# Shaping a minibinder for an Anaerovirgula regulator

The target is the C-terminal region of a transcriptional regulatory protein from Anaerovirgula multivorans. Its binding site is mostly helical, mixing aromatic and other uncharged side chains with lysines.

Target sequence: MKDTASKEIFEQGYFILDTSQAILKVNGEEVECTAKELELLEFFCSNPNKVFTAAHIYDSVWGLPGYGGDKTVTIHISKLRKKLLDDIKPYKVIINLRGIGYKFIPPRS

Starting minibinder, 74 residues: QRRRRLLAALLGPGSEELKEDLAVILDDADEDETEDDIFRYFYSYLETEFGPITRREARLIRRMVREALRRRRQ

Co-folded model of the target and the binder:
């Protein structure tokens, strides 16, 4: 699930994820997130530039396979995009690879 | 309690956010997916978010799914 090294703070250019305090800051402002939204973002931040299927993401973040897990992932990615101000196509941070899955591209400073 | 949180969202102003979630499912769905498929996807998502779903909540969810599909066919 997690890679071999975990960070507490992910500085990603315009946003900062502090997992120890459960805080997301976007452009310097704290943004409210659910626990699952933070877990999903941490998963992506811990695995930059890697491609994952929706099923893999669901198993990793939700911990159990379930019916329609890919749809649950799709919904949560949509919510994250809005909070990261990356909700207008073409997406730049969490991108779709058609027929394959999703990839997190760390923003440039 | 958590169970009341879903019912309140289904009946109150939070229903618009749930409708947005459903729209994501509908936009992602294949053309051959039925109302039952969509209901089961949304049900699973809501169960994950809110915990066990009561029969009353399931009926409201089904109604929401039916209405969303009807609107897209207009």
């Amino acid at each position: 699930m997690k890679d071999t090294a975990s960070k507490e703070i992910f500085e990603q250019g315009y946003f900062i994820l502090d997992t120890s305090q459960a805080i997301l800051k976007v452009n310097g402002e704290e943004v409210e997130c659910t626990a699952k939204e933070l877990e999903l973002l941490e998963f992506f931040c811990s695995n930059p530039n890697k491609v994952f299927t929706a099923a893999h993401i669901y198993d990793s973040v939700w911990g159990l396979p379930g019916y329609g897990g890919d749809k649950t992932v799709t919904i949560h990615i949509s919510k994250l995009r809005k909070k990261l101000l990356d909700d207008i196509k073409p997406y730049k941070v969490i991108i779709n690879l058609r027929g394959i899955g999703y990839k997190f591209i760390p923003p440039r400073s | 309690q958590r169970r009341r949180r879903l019912l309140a969202a289904l009946l109150g102003p939070g229903s618009e956010e749930l409708k947005e979630d459903l729209a994501v499912i509908l936009d992602d769905a294949d053309e051959d997916e039925t109302e039952d498929d969509i209901f089961r996807y949304f049900y699973s998502y809501l169960e994950t978010e809110f915990g066990p779903i009561t029969r009353r909540e399931a009926r409201l969810i089904r109604r929401m799914v039916r209405e969303a599909l009807r609107r897209r066919r207009q």

Every structure and outcome here is a computed prediction, unverified by experiment. Each mutant changes the binder and is compared with the working design, the best so far.

## Mutant 1

Q: Is it true that Asp21Arg + Ala29Gly + Thr48Ile + Glu49Asn would leave binding unaffected?

A: No, predicted binding drops sharply, with no reliable placement on the target. Asp21, in helix 2, touches target Ile75 and forms a salt bridge with target Lys79, which arginine would likely repel. Glu49's hydrogen bond to target His76 is also at stake.

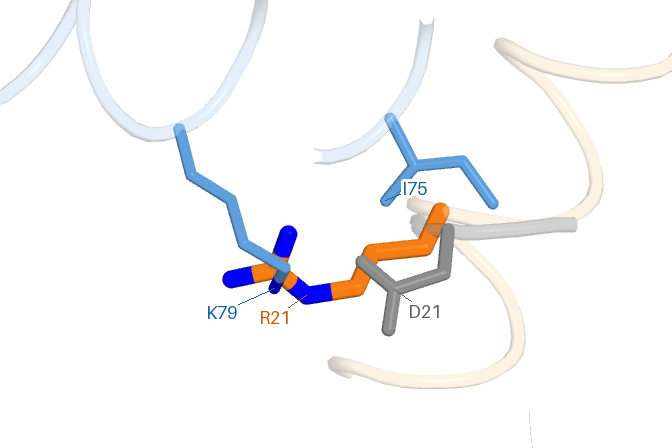
Asp21Arg overlaid on the earlier pose near target Ile75 and Lys79, with the old side chain gray, the new orange and target residues blue. Here and below, any dashes link polar atoms that lie close in one sampled model; a bond that most other predictions lack is treated as absent in the text.

## Mutant 2

Q: Is this binder improved by Asp28Tyr + Glu33Lys + Tyr41Met + Glu49Asp?

A: It appears not; modelled binding worsens greatly, and the pose becomes uncertain. Tyrosine cannot reproduce Asp28's salt bridge with target Lys71, and Lys33 may put positive charge near that same lysine.

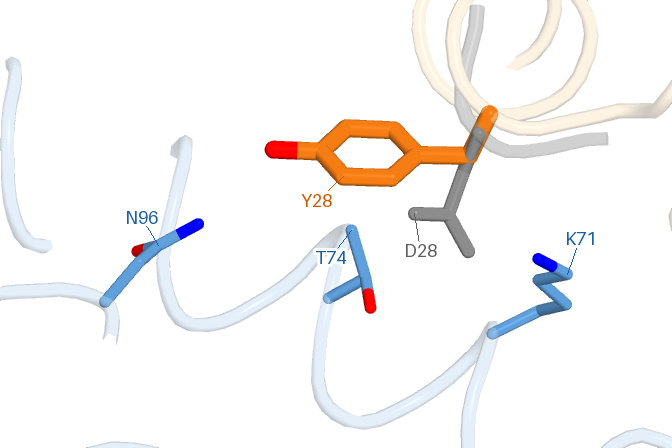
Asp28Tyr with target Lys71, Thr74 and Asn96.

## Mutant 3

Q: What's the binding outcome of Leu26Ile + Thr48Ile?

A: No meaningful shift is predicted, so the starting design stays. Position 26 has no lasting target contact either way. In helix 3, Thr48 only grazes target Tyr58 and Trp62, while the more hydrophobic isoleucine rests against target Tyr58 and Thr72.

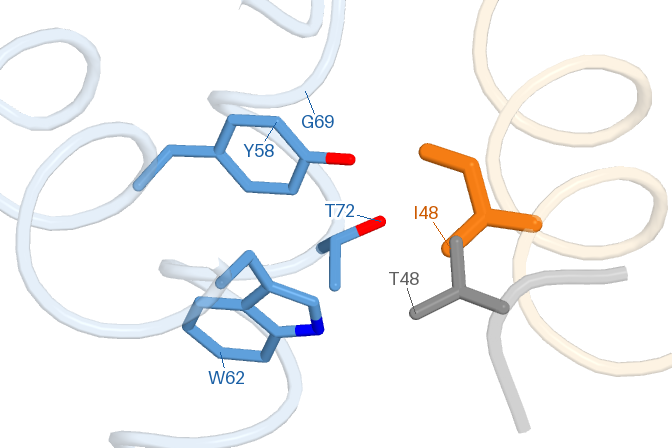
Thr48Ile with target Tyr58, Trp62 and Thr72.

## Mutant 4

Q: How does Tyr41Trp + Glu49Lys fare against the working design?

A: It fares far worse in the prediction, finding no dependable pose. Tyr41, in helix 3, lies against target Tyr67, Gly68 and Lys71, where tryptophan may fit poorly. Lys49 also reverses the charge beside target His76.

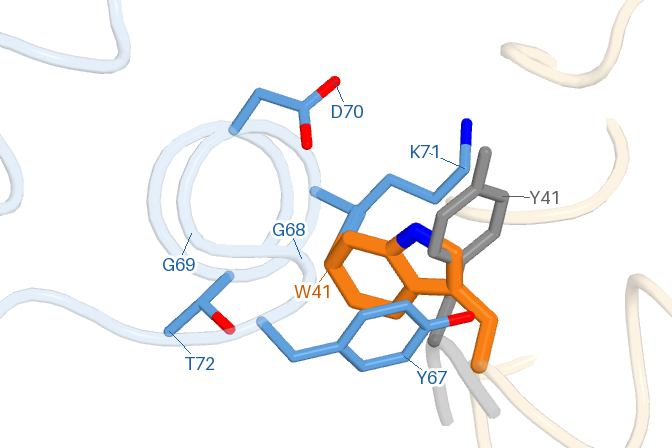
Tyr41Trp with target Tyr67, Gly68 and Lys71.

## Mutant 5

Q: Does Arg40Glu + Tyr41Phe enhance binding?

A: No, it reduces predicted binding. Arg40 leans on target Tyr67 and hydrogen-bonds to it, whereas Glu40 makes no lasting contact. Phe41 retains only target Lys71. Letting go of Tyr67, with nothing in return, may explain the decline.

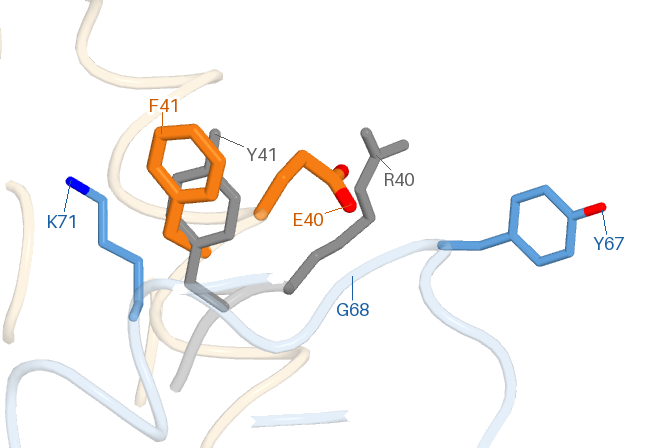
Arg40Glu + Tyr41Phe with target Tyr67, Gly68 and Lys71.

## Mutant 6

Q: Would you keep Glu17Arg + Asp21Asn or drop it?

A: Drop it; computed binding suffers badly, and placement is unreliable. Both original acids form salt bridges with target Lys79. Neutralizing one and reversing the other plausibly turns attraction into repulsion.

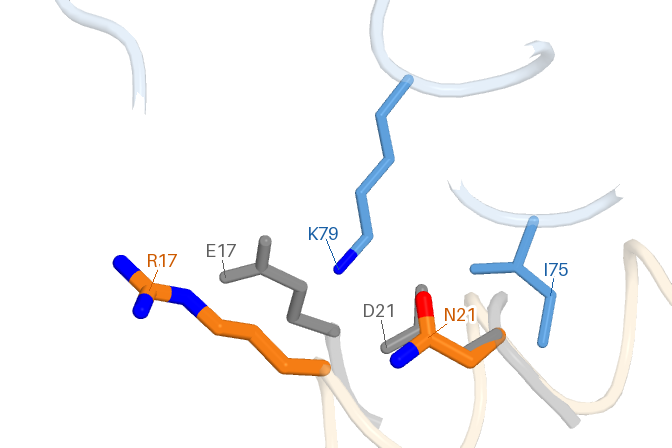
Glu17Arg + Asp21Asn with target Ile75 and Lys79.

## Mutant 7

Q: Is it true that Ile25Leu + Ala29Phe + Asp37Ser + Arg40Lys would leave binding unaffected?

A: Yes, predicted binding is essentially unaffected, and the working design stands. Position 25 trades target Ile75 for target Lys71, which Phe29 also meets. Ser37 loses a faint touch on target Tyr67, and Lys40 stays against that ring without arginine's hydrogen bond, suggesting the bond is dispensable.

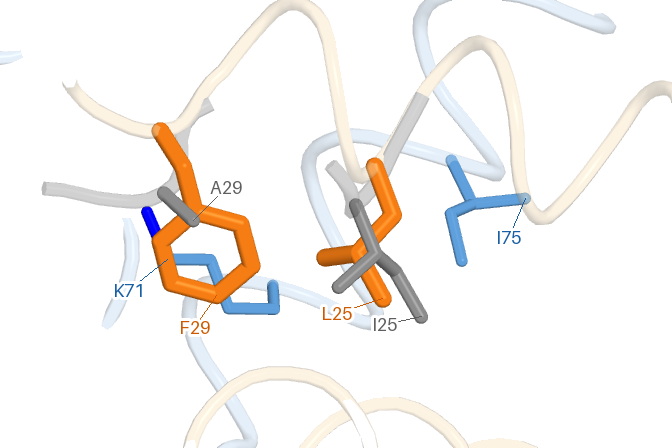
Ile25Leu + Ala29Phe with target Lys71 and Ile75.

## Mutant 8

Q: Is this binder improved by Asp21Glu + Tyr45Thr?

A: It appears not; predicted binding falls steeply, without a trustworthy pose. Tyr45, in helix 3, spans target Thr72, Ile75 and His76, probably too much surface for threonine to cover. Glu21 keeps its charge, but its extra length could also matter.

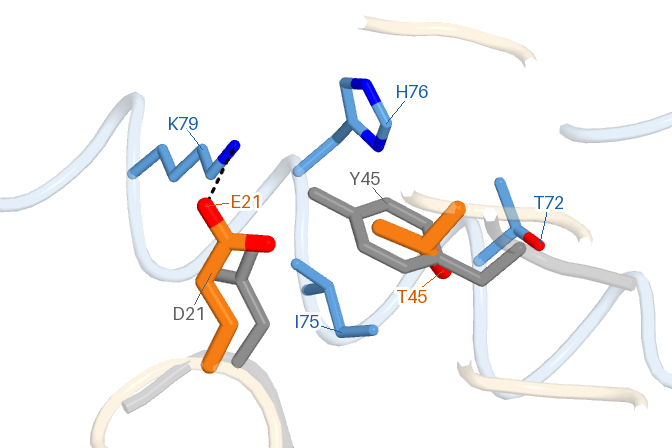
Asp21Glu + Tyr45Thr with target Thr72, Ile75, His76 and Lys79.

## Mutant 9

Q: What's the binding outcome of Asp37Tyr + Tyr41Trp + Ser44Asp + Tyr45Asp?

A: A large predicted reduction, with the docking unresolved. Asp45 would press a charge against hydrophobic target Ile75. The other changes add bulk near target Tyr67, whose backbone hydrogen-bonds to the original Ser44.

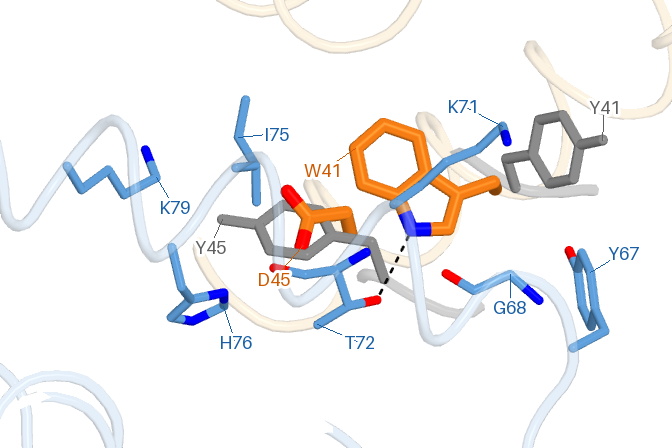
Tyr41Trp + Tyr45Asp with target Tyr67, Lys71, Thr72, Ile75 and His76.

## Mutant 10

Q: How does Glu17Pro + Ile25Lys + Asp37Arg + Tyr45Val compare with the working design?

A: It is expected to fare much worse, and no clear pose emerges. Proline removes a salt bridge to target Lys79 and may distort helix 2. Around target Ile75, Lys25 replaces a hydrophobic contact with a charge, while Val45 lacks tyrosine's reach.

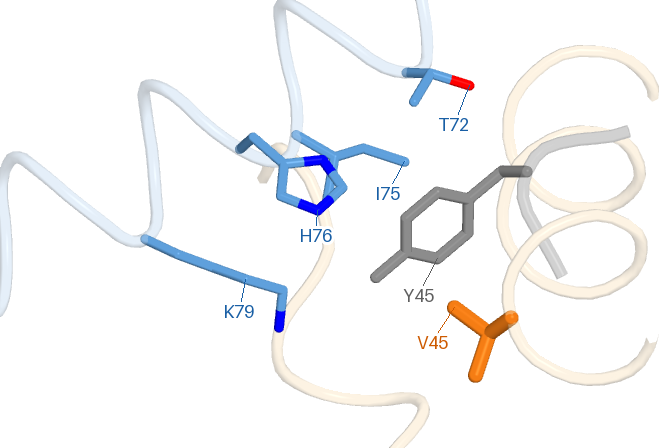
Tyr45Val overlaid on the earlier pose near target Thr72, Ile75 and His76.

## Mutant 11

Q: Does Asp28Glu + Tyr45Trp enhance binding?

A: No, modelled binding is greatly reduced, and the pose is doubtful. Both changes preserve chemical character but add size. The fit at target Lys71, or across target Thr72, Ile75 and His76, may therefore depend on shape.

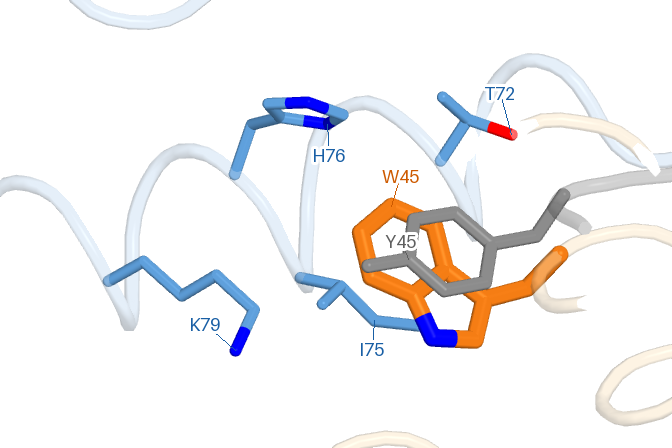
Tyr45Trp with target Thr72, Ile75 and His76.

## Mutant 12

Q: Would you keep Glu17Lys + Glu20Lys + Glu33Asp + Tyr45Glu?

A: Drop it; predicted binding suffers severely, leaving no credible placement. Glu17 and Glu20 pair with target Lys79 and Lys82, respectively, so lysines there likely repel. Tyr45's broad ring disappears too.

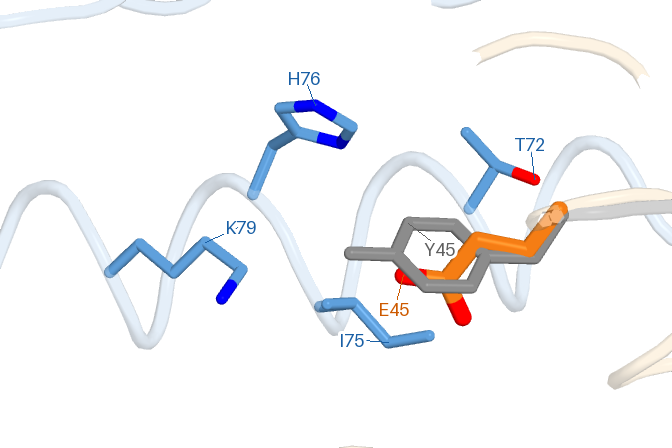
Tyr45Glu overlaid on the earlier pose near target Thr72, Ile75 and His76.

## Mutant 13

Q: Is it true that Glu20Asp + Tyr41Val + Tyr45Trp + Glu49Arg would leave binding unaffected?

A: No, computed binding drops heavily, with the arrangement uncertain. Both interface tyrosines of helix 3 are replaced, Asp20 has less reach toward target Lys82, and Arg49 reverses the charge by target His76. Any of these could contribute.

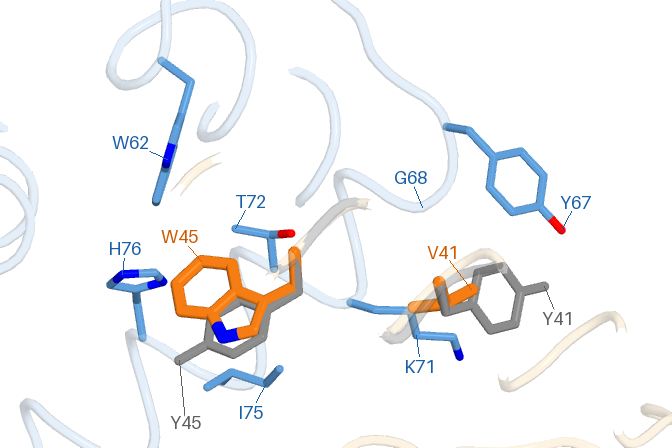
Tyr41Val + Tyr45Trp overlaid on the earlier pose near target Tyr67, Lys71, Ile75 and His76.

## Mutant 14

Q: Is this binder improved by Ser44Gly + Thr48Ile?

A: It appears so; predicted binding rises greatly, and this becomes the working design. Gly44 gives up serine's hydrogen bond to the target Tyr67 backbone, only brushing that residue and target Gly68. Ile48 settles against target Tyr58, Gly66 and Thr72.

Thr48Ile brought no gain alongside Leu26Ile, so isoleucine alone seems an insufficient explanation. Removing the side chain one helical turn away may let it seat better, though Ser44Gly is never tried alone.

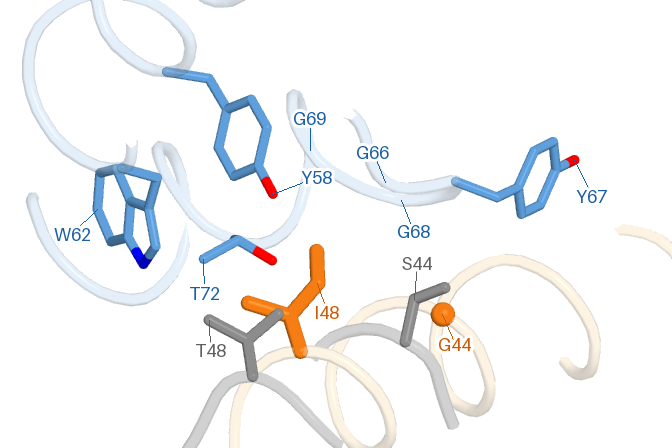
Ser44Gly + Thr48Ile with target Tyr58, Gly66, Tyr67, Gly68 and Thr72.

## Mutant 15

Q: What's the binding outcome of Tyr41Arg + Ile48Val?

A: A predicted reduction, so neither change is kept. Tyr41 now contacts just target Lys71. Arg41 adds a salt bridge to target Asp70 but brings like charge near that lysine. The shorter Val48 merely skims target Tyr58, Trp62, Gly68 and Thr72. Repulsion or looser packing may outweigh both the new bridge and a regained hydrogen bond from Glu49 to target His76.

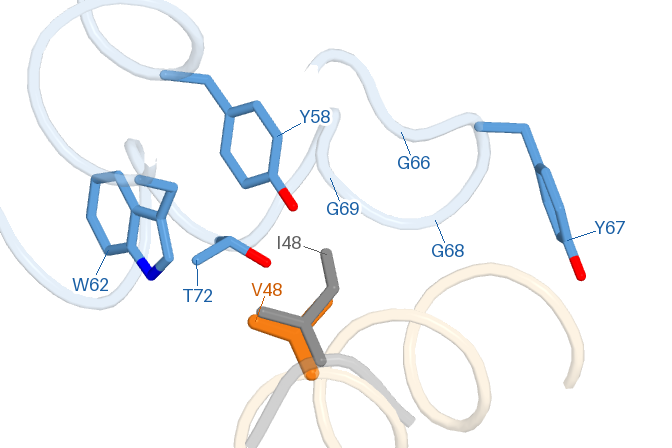
Ile48Val with target Tyr58, Trp62, Gly68 and Thr72.

## Mutant 16

Q: How does Tyr41Gln + Glu47Ala + Ile53Val + Arg73Ala fare against the working design?

A: It fares better in the prediction, and all four changes carry forward. Gln41 lies against target Lys71 as tyrosine did. Binder positions 47 (helix 3), 53 (a loop) and 73 (helix 4) have no lasting target contact before or after. The contacts do not explain this gain.

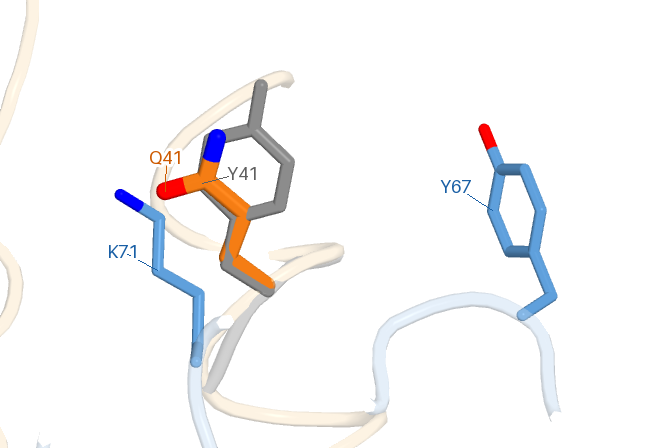
Tyr41Gln with target Tyr67 and Lys71.

## Mutant 17

Q: Does Glu17Ser + Asp21Tyr + Val24Tyr + Ile48Ser enhance binding?

A: No, predicted binding is far weaker, and no convincing pose remains. Both acidic partners of target Lys79 vanish. Tyrosine may crowd Val24's place against target Thr74, Ile75 and Ser78, while Ser48 offers little hydrophobic surface to target Tyr58.

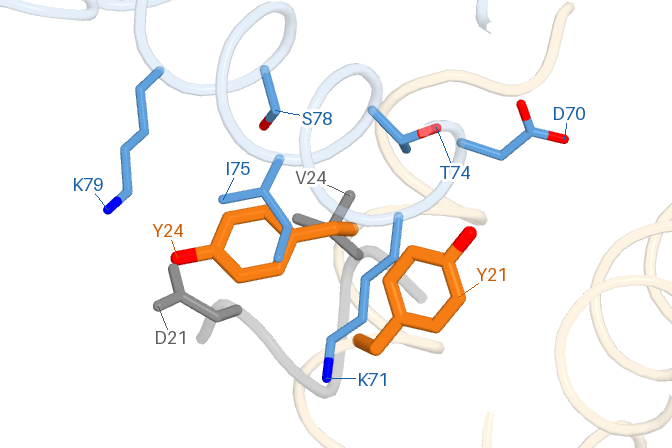
Asp21Tyr + Val24Tyr with target Thr74, Ile75, Ser78 and Lys79.

## The final design

Mutant 16 is the best overall, carrying Tyr41Gln + Ser44Gly + Glu47Ala + Thr48Ile + Ile53Val + Arg73Ala. It is predicted to bind far better than the start, with a confidently modelled interface.

Final sequence: QRRRRLLAALLGPGSEELKEDLAVILDDADEDETEDDIFRQFYGYLAIEFGPVTRREARLIRRMVREALRRRAQ

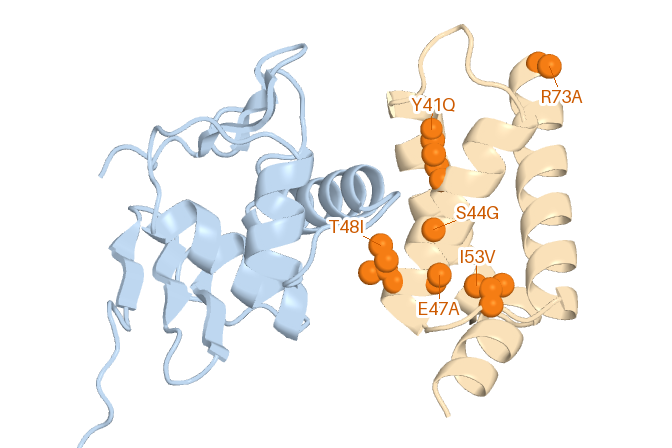
The final complex, with the target pale blue, the binder pale orange and side chains that differ from the start as orange spheres.

## What this target wants

Because changes always come in groups, each position's role is an inference. On helix 2, the predictions favor acids facing the target's lysines: Glu17 and Asp21 for Lys79, and Asp28 for Lys71. Between them, compact hydrophobic Val24 and Ile25 cover target Ile75.

On helix 3, they favor Tyr45 against target Thr72 and Ile75, and Gly44 together with Ile48, which meets target Tyr58 and Thr72. Position 41 need not be aromatic, since neutral glutamine suits the final design beside target Lys71.

They disfavor positive charge facing those lysines and smaller side chains in place of Ile48. Every mutant replacing Glu17, Asp21, Asp28, Tyr45 or Glu49 is predicted to bind far worse, even when the substitution looks conservative, so these are best left in place, although Glu49 is not among the final design's main contacts.